Editing a nanobody against the immunity protein Imm1

The starting design was a nanobody of 116 residues, modelled against Imm1, the immunity protein of a predicted polymorphic toxin system in Stackebrandtia albiflava. All structures and outcomes described here came from computation, not from experimental measurement.

Target sequence: MSFTVDAYFTGDTPVMVGAPEAMDALVETLTHQGVENRIAALYVRERPLNAVGVPDHEMYVAVDPRTGSGALRYMADGAWYSSGESVDRHSELWFCYMGEGTRFPGDSAVPLDTVRQAAREFLTSGGERPTNVRWQTSGI

Starting nanobody: QVQLVESGGGLVQPGGRLRLSCAASGFTDSIRLMQWYRQSPGTERELVAAIVSRTGSIDYGDSVKGRFTISRDNAKTTVYLEMNSLKPEDTATYYCSALTTSGLYWGRGTQVTVSS

Backbone model:
Amino acid sequence: MSFTVDAYFTGDTPVMVGAPEAMDALVETLTHQGVENRIAALYVRERPLNAVGVPDHEMYVAVDPRTGSGALRYMADGAWYSSGESVDRHSELWFCYMGEGTRFPGDSAVPLDTVRQAAREFLTSGGERPTNVRWQTSGI
Amino acid sequence: QVQLVESGGGLVQPGGRLRLSCAASGFTDSIRLMQWYRQSPGTERELVAAIVSRTGSIDYGDSVKGRFTISRDNAKTTVYLEMNSLKPEDTATYYCSALTTSGLYWGRGTQVTVSS
């Protein structure tokens, strides 16, 4: 059982990722992007489209190489955000997806290695919410 | 100035062999991942094979495992796809791609046709 992730972070053509080390290469590339491209949107190709013809799931992988951290958003039947060590839920983290600012809870930052492991697990599980991350539902 | 140039496509009978090449030139950024994709008319693009530049780790699409082999030269500027036991369903345009620190690049593709 192997899965393929379509990863979007720049332009309309995804990077297709079929193995954990290729996922690491994607995250590495993302850490070298400019501040306008700090999020990759991930979709498992083998999962069905929903009734309106779009993927039934999505994971955002956000990276901040300056701090060695990142954040995650998982969407399927609801929205889930990573829950990190930050204590100020009222602050905000912002990352750009193709130039568009995306808000994350202020306590959503996790180590970059946690982001890498979550991205690998997203691939190997076929798009399930990664288990190496504490998750929260946000009222943002 | 950045180019990926595929070669080696052609017409071959079922059970035959082909070797594709992809020459990368003009890259100033570090290449992280080199890949072969294919696409047939009326189908979605399919990942065929990938090699991670730093580690040499290799991945294959399920439909080609055991029949295709990806490799690269010592300079890591050319990747190859050795295709054995070719089937009619392998008929497609084969594309080379490179993921670099600046983004994703594609070649123009080379046609492979497997037909009796």
């Amino acid at each position: 059982m192997s899965f393929t992730v379509d990863a979007y972070f720049t332009g309309d053509t995804p990077v297709m990722v079929g193995a954990p080390e290729a996922m690491d290469a994607l995250v590495e590339t993302l850490t070298h992007q400019g501040v306008e491209n700090r999020i990759a949107a991930l979709y498992v190709r083998e999962r069905p489209l929903n009734a309106v013809g779009v993927p039934d799931h999505e994971m955002y992988v956000a990276v901040d190489p300056r701090t060695g951290s990142g954040a995650l958003r998982y969407m399927a039947d609801g929205a889930w955000y990573s829950s990190g060590e930050s204590v100020d839920r009222h602050s905000e983290l912002w990352f750009c997806y193709m130039g568009e600012g995306t808000r994350f809870p202020g306590d959503s930052a996790v180590p970059l290695d946690t982001v890498r492991q979550a991205a690998r697990e997203f691939l190997t599980s076929g798009g399930e919410r990664p288990t190496n991350v504490r998750w929260q539902t946000s009222g943002i | 100035q950045v180019q990926l140039v595929e070669s080696g496509g052609g017409l071959v009978q079922p059970g035959g062999r082909l070797r594709l090449s992809c020459a990368a030139s003009g890259f100033t950024d570090s290449i992280r991942l080199m890949q072969w994709y294919r696409q047939s008319p009326g189908t979605e693009r399919e990942l065929v094979a990938a090699i991670v530049s730093r580690t040499g780790s290799i991945d294959y699409g399920d439909s080609v495992k055991g029949r295709f082999t990806i490799s690269r030269d010592n300079a890591k500027t050319t990747v190859y796809l050795e295709m054995n036991s070719l089937k009619p369903e392998d008929t497609a345009t084969y594309y080379c791609s490179a993921l670099t620190t600046s983004g994703l690049y594609w070649g123009r593709g080379t046609q492979v046709t497997v037909s009796s």

Residues are numbered sequentially along each chain, without an antibody numbering scheme. The nanobody lay across a target helix, a neighbouring strand and the loops around them. Along the helix, its CDR2 met Glu21, CDR1 met Ala22 and Glu28, and CDR3 reached Thr29 and His32. On the strand, the backbone of the target's Met16 formed hydrogen bonds with the binder's Gln35 and Tyr37, while framework Leu47 packed against the same methionine. Framework Glu44 made a salt bridge with the target's Arg45.

Each candidate was made by editing the binder in the best design so far, the incumbent, and was then compared with it.

1. Serine 57 in CDR2 was changed to phenylalanine, and predicted binding was essentially unchanged. The serine had packed against the target's Glu21 and formed a hydrogen bond with it. The ring kept the packing and extended it to the target's Ala19, but it could not make that bond, and the bond from the binder's Thr55 to Glu21 also disappeared. Added nonpolar contact may have roughly balanced the polar losses. The starting design remained the incumbent.

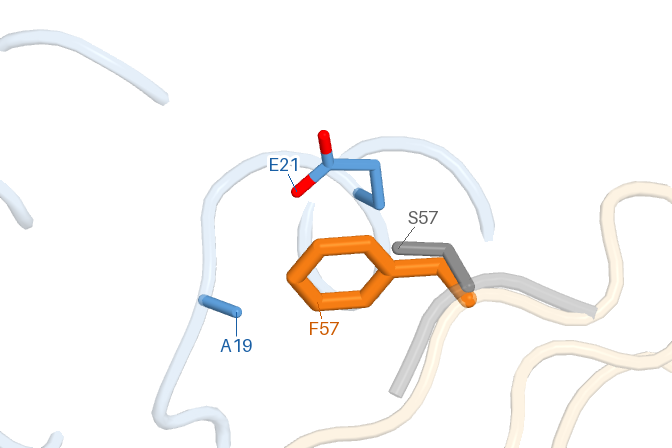
Serine 57 to phenylalanine beside the target's Ala19 and Glu21, with the old side chain in gray, the new one in orange and target residues in blue. Throughout, dashed lines are the polar contacts of just the one model drawn; some don't hold up in repeat predictions, and the text doesn't count them.

2. With valine 52 in CDR2 edited to lysine, predicted affinity fell sharply. The valine had rested against the target's Glu21, whereas the candidate could not be placed on the target with confidence. A lysine beside a glutamate looks attractive, but this position may have offered too little room for a long, charged side chain. Val52 stayed.

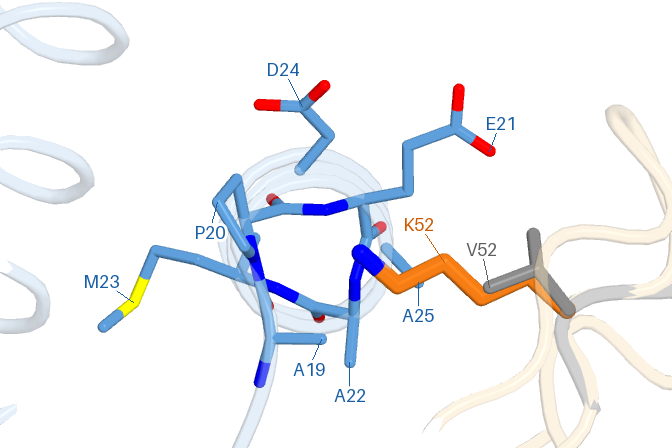
Valine 52 to lysine, with the target's residues from Ala19 to Ala25, including Glu21.

3. The edit of leucine 99 to phenylalanine, in CDR3, was predicted to be strongly deleterious. The leucine had sat among the target's Phe9, Val15 and Thr29, spanning loop, strand and helix, and no reliable binding arrangement emerged with the ring in its place. Both residues are hydrophobic, so shape was the likelier problem: a broad, rigid ring may not fit where a branched chain does. The edit was dropped.

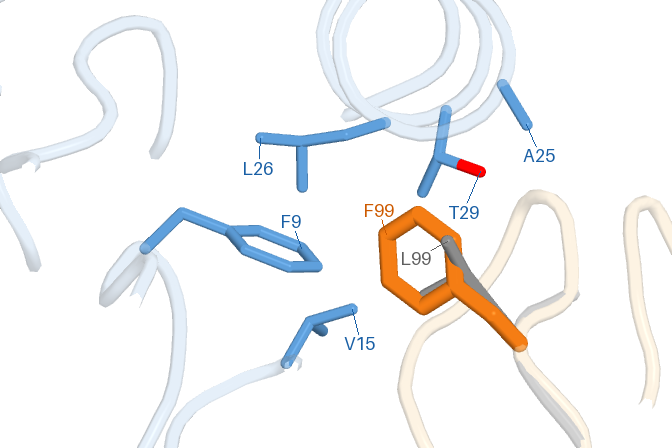
Leucine 99 to phenylalanine among the target's Phe9, Val15, Ala25, Leu26 and Thr29.

4. This candidate combined serine 57 to alanine, threonine 100 to proline and glycine 103 to arginine, and the modelled interface deteriorated badly. Ser57 had bonded to the target's Glu21, the backbone of Thr100 had bonded to its Thr29, and Gly103 had only grazed its Phe9 and Gln33. The new placement was too uncertain to read. Proline lacks a backbone amide hydrogen, and replacing glycine restricts a loop, so CDR3 may have been distorted, although no single edit could be blamed. None was kept.

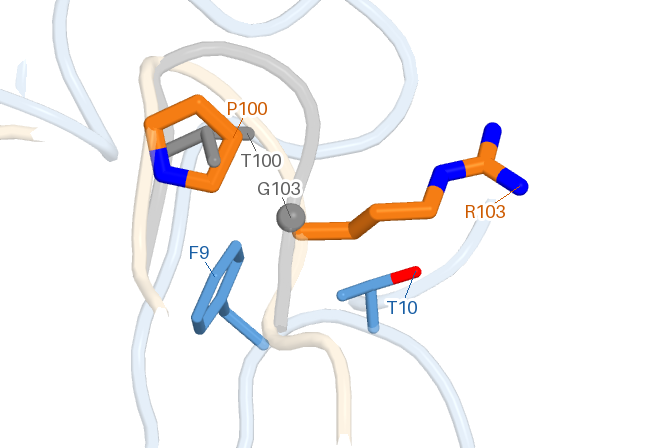
Glycine 103 to arginine and threonine 100 to proline, with the target's Phe9 and Thr10.

5. Aspartate 59 to methionine, threonine 101 to glutamine and leucine 104 to serine together left predicted binding greatly reduced. Asp59 in CDR2 had lain against the target's Gly18 and Ala19, while in CDR3 Thr101 had engaged its His32 and Gln33, and Leu104 had covered its Val15. The candidate had no dependable docking position. A small polar serine would be poor cover for a valine, but the other edits could equally have contributed. The incumbent stood.

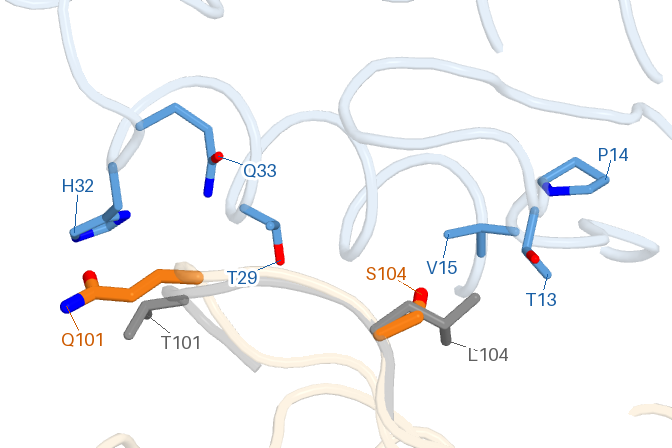
Threonine 101 to glutamine and leucine 104 to serine, with target residues including Val15, His32 and Gln33.

6. When serine 102 in CDR3 became phenylalanine, the modelled interface improved. The serine had made only glancing contact with the target's Gln33, and the phenylalanine did no more, so its contacts did not explain the gain. An indirect effect on the conformation of the loop was one possibility. This candidate became the incumbent, and Phe102 was carried forward.

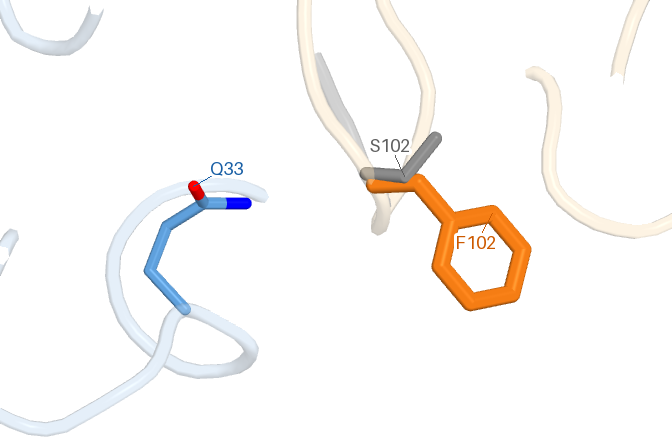
Serine 102 to phenylalanine near the target's Gln33.

7. Predicted affinity fell steeply with leucine 33 to phenylalanine, serine 57 to asparagine and threonine 100 to leucine. Leu33 in CDR1 had packed on the target's Ala22, while Ser57 and the backbone of Thr100 had bonded to its Glu21 and Thr29, respectively. No convincing complex was obtained. Each replacement added bulk along the target helix, which suggested crowding without showing where. All were discarded.

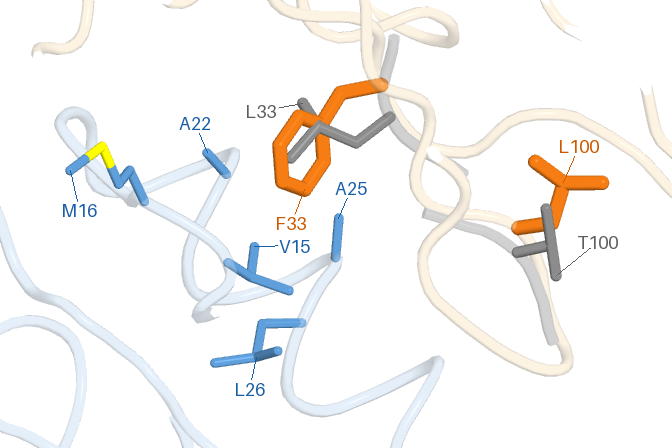
Leucine 33 to phenylalanine and threonine 100 to leucine, with target residues including Val15, Met16 and Ala22.

8. The combination of leucine 33 to phenylalanine, aspartate 59 to methionine and phenylalanine 102 to tyrosine was predicted to be highly deleterious. The original residues had met the target at Ala22, at Gly18 and Ala19, and faintly at Gln33; where the replacements sat was uncertain. A ring may have been too large against Ala22, but Phe33 and Met59 were only ever tried alongside other edits, so neither could be singled out. The incumbent was retained.

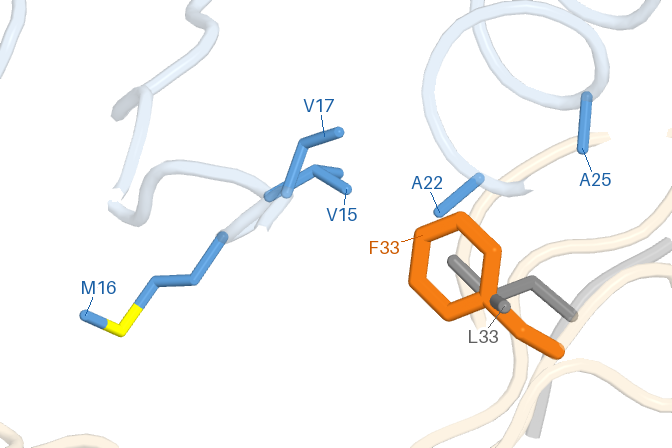
Leucine 33 to phenylalanine, with the target's Val15, Met16, Val17, Ala22 and Ala25.

9. Threonine 100 to isoleucine, made alone, caused a large deterioration of the modelled interface. The threonine had bonded to the target's Thr29 through its backbone, which isoleucine could in principle also do, yet the candidate found no settled position on the target. The small polar side chain may have helped to shape CDR3, an inference that also fitted the candidates carrying proline or leucine here. Thr100 was kept.

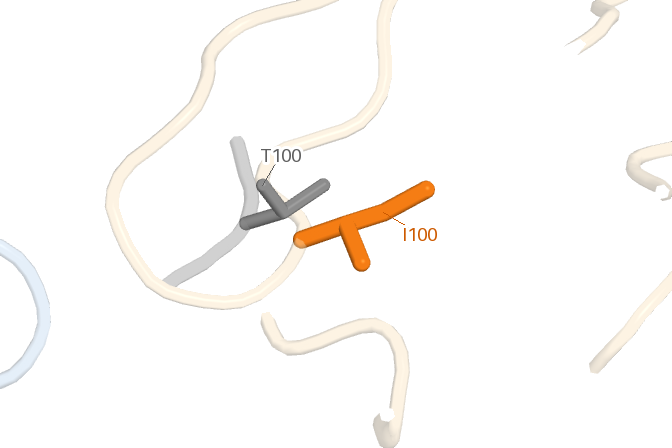
Threonine 100 to isoleucine, with no target residue close enough to be drawn.

10. Arginine 32 to phenylalanine, leucine 99 to methionine and leucine 104 to phenylalanine were introduced together, and predicted binding was severely reduced. In the incumbent, Arg32 of CDR1 lay against the target's Glu28, Leu99 against its Phe9, Val15, Leu26 and Thr29, and Leu104 against its Val15. The candidate's contacts could not be established. Reshaping both leucines may have spoiled their fit around Val15 even though the replacements were hydrophobic, but the edits were not separated. None went forward.

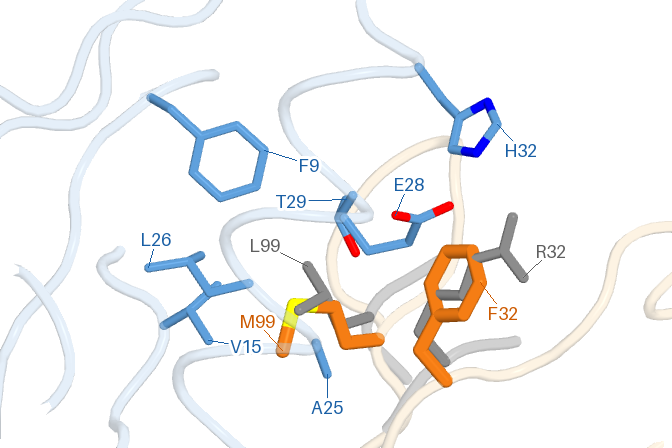
Leucine 99 to methionine and arginine 32 to phenylalanine, with target residues including Phe9, Val15, Leu26, Glu28 and Thr29.

11. With threonine 55 to aspartate, phenylalanine 102 to histidine and glycine 103 to methionine, predicted affinity fell a long way. Thr55 in CDR2 had packed against and bonded to the target's Glu21, while the CDR3 pair had only brushed its surface. The model gave no trustworthy arrangement. Repulsion between the new aspartate and Glu21 was plausible, as was strain from losing the glycine. The incumbent did not change.

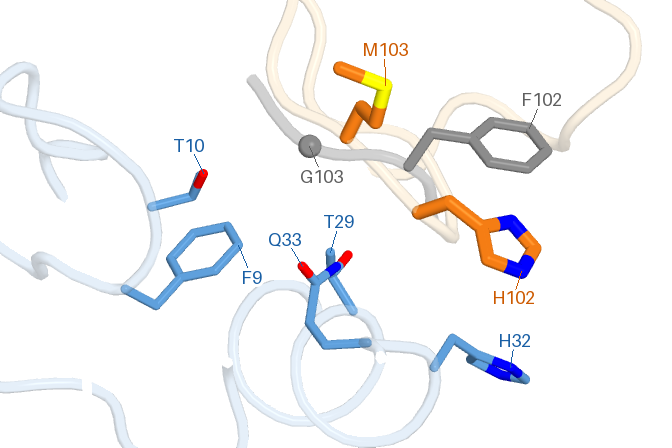
Phenylalanine 102 to histidine and glycine 103 to methionine, with target residues including Phe9, His32 and Gln33.

12. The modelled interface deteriorated markedly after valine 52 to proline, threonine 100 to valine and glycine 103 to serine. Val52 had packed on the target's Glu21 and Ala22, Thr100 had bonded to its Thr29, and Gly103 had lain at the fringe of the site. Again the binder could not be positioned reliably. Valine matches threonine in shape but lacks its hydroxyl, which fitted a role for that group, though the other edits prevented a clean test. The candidate was set aside.

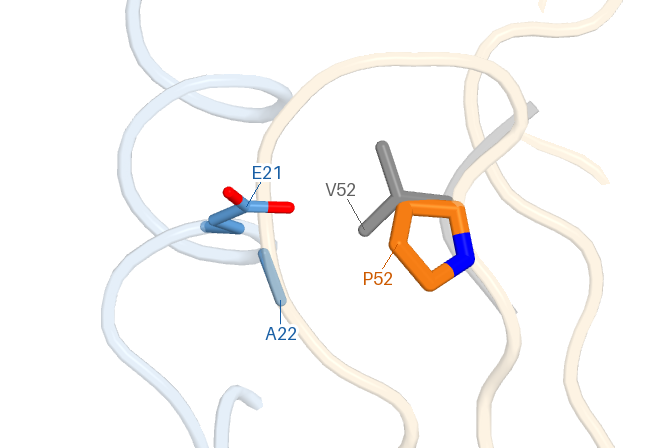
Valine 52 to proline beside the target's Glu21 and Ala22.

13. Threonine 55 to lysine was predicted to be deleterious. The threonine had packed against and bonded to the target's Glu21, but the lysine made no persistent target contact, and the bond from the binder's Ser57 to Glu21 was lost too. The opposite charge thus produced no salt bridge, and the candidate seemed to have given up contacts with nothing in return. Thr55 remained.

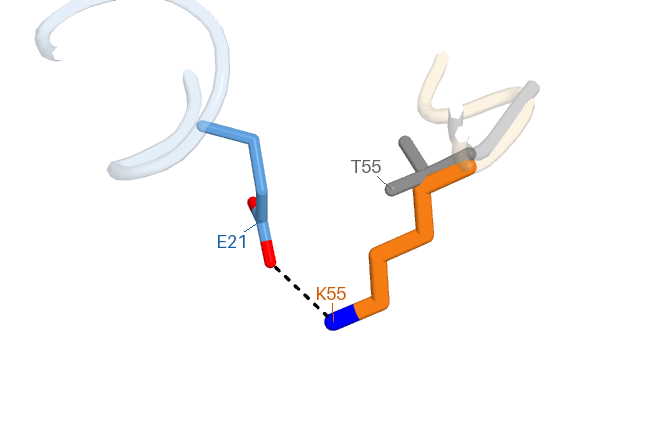
Threonine 55 to lysine near the target's Glu21.

14. Serine 57 to phenylalanine was tried again, now with Phe102 present, and predicted affinity rose substantially. As before, the ring packed on the target's Ala19 and Glu21 in place of the serine's hydrogen bond. The binder's Thr55 lost its contacts with Glu21, and Thr100 lost its backbone bond to the target's Thr29. Covering the alanine and the nonpolar stem of the glutamate may have been worth more than those bonds, but the contacts did not explain why this edit had been neutral in the first candidate. Phe57 joined Phe102 in the new incumbent.

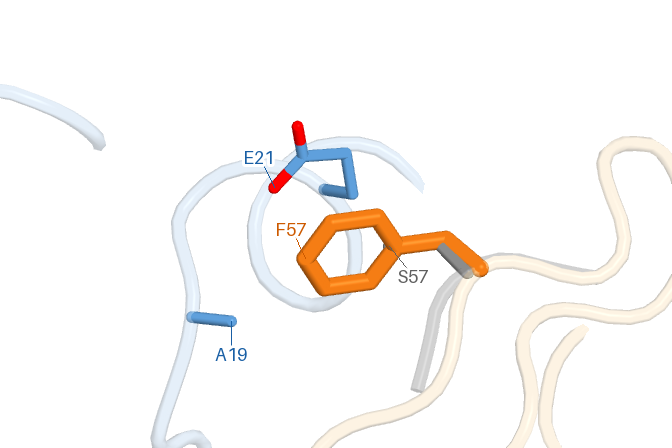
Serine 57 to phenylalanine against the target's Ala19 and Glu21.

15. On editing threonine 101 to histidine, predicted binding was much reduced. Like the threonine, the histidine packed on the target's His32 and made a backbone hydrogen bond to its Gln33, and the bond from the binder's Thr100 to the target's Thr29 even returned. Nothing in these contacts accounted for the loss. The incumbent kept its threonine.

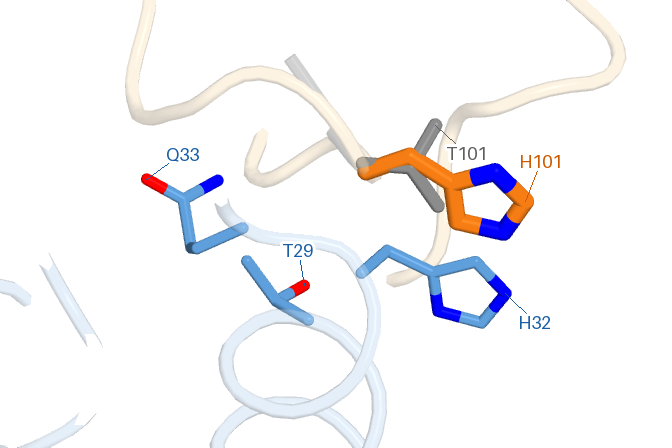
Threonine 101 to histidine, with the target's Thr29, His32 and Gln33.

16. Arginine 32 to leucine was predicted to be about neutral. The arginine had packed on the target's Glu28 and formed a salt bridge with it; the leucine gave up the bridge but packed on both Glu28 and Thr29. The binder's Leu99 also reached the target's Ala25, and the backbone bond from Thr100 was restored. Broader contact with the helix apparently made up for the charge pair. With no clear gain, the incumbent stayed.

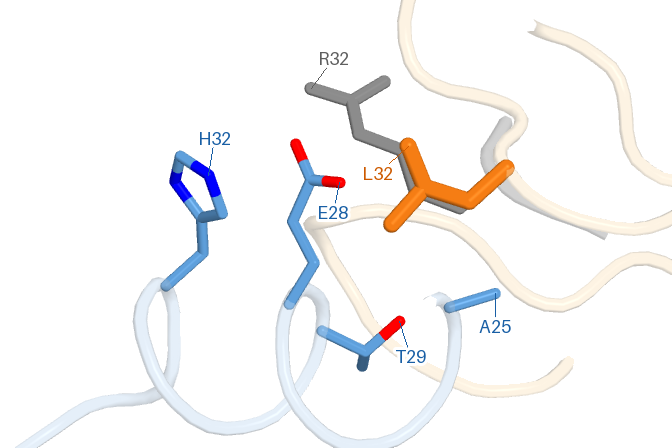
Arginine 32 to leucine, with the target's Ala25, Glu28, Thr29 and His32.

17. Arginine 32 to leucine, serine 53 to leucine and threonine 101 to histidine were combined, and the modelled interface improved. Leu32 now packed on the target's Ala25, Glu28 and Thr29, while His101 kept the contacts with His32 and Gln33 and added a hydrogen bond to Glu28. Position 53 in CDR2 had no lasting target contact before or after. The binder's Leu99 again reached Ala25, and Thr100 regained its backbone bond. Removing the arginine may have freed Glu28 for the histidine, which would fit His101 faring poorly alone, but an indirect contribution from Leu53 could not be excluded. All three edits were adopted.

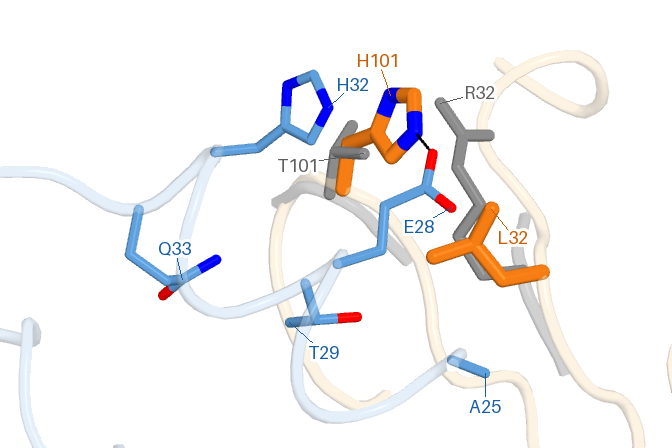
Threonine 101 to histidine and arginine 32 to leucine, with the target's Ala25, Glu28, Thr29, His32 and Gln33.

That last candidate was the best design overall. It differed from the start by Leu32, Leu53, Phe57, His101 and Phe102, and it had a confidently modelled interface and much improved predicted binding.

Final nanobody: QVQLVESGGGLVQPGGRLRLSCAASGFTDSILLMQWYRQSPGTERELVAAIVLRTGFIDYGDSVKGRFTISRDNAKTTVYLEMNSLKPEDTATYYCSALTHFGLYWGRGTQVTVSS

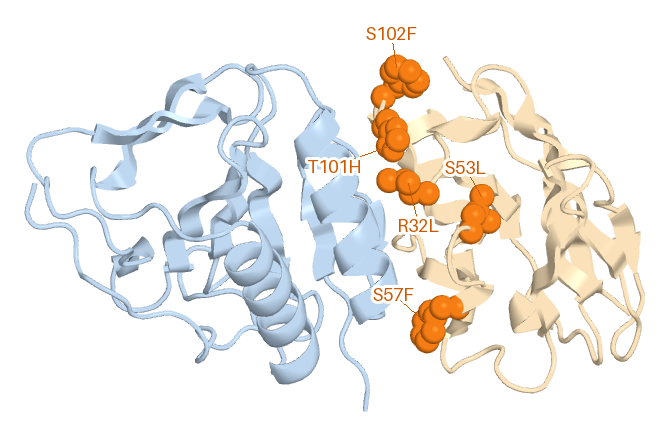
The whole final complex, with the target in pale blue, the binder in pale orange and the side chains that differ from the start as orange spheres.

For this target, the predictions favoured closely fitted nonpolar packing, supported by polar contacts. The binder's Leu99 sat among the target's Phe9, Ala25, Leu26 and Thr29, with Leu104 on Val15, Leu33 on Ala22 and Val52 on Glu21. The framework contributed throughout, with Tyr37 joining Gln35 at the backbone of the target's Met16, Leu47 packing on that residue, Trp106 on the target's Thr13 and Glu44 pairing with its Arg45. Those binder positions were never edited, so their requirements remained untested.

The target's Ala19 and Glu21 were best served by an aromatic ring at binder position 57, provided Phe102 was also present. Around the target's Glu28, the predictions preferred Leu32 and His101 together, in a design that also carried Leu53 and in which the binder's Arg54 supplied a salt bridge to that glutamate. They argued against lysine at positions 52 or 55, a ring at 99, replacement of Thr100, and His101 on its own. More tentatively, since the evidence came only from combined edits, they favoured keeping Leu33, Asp59, Gly103 and Leu104.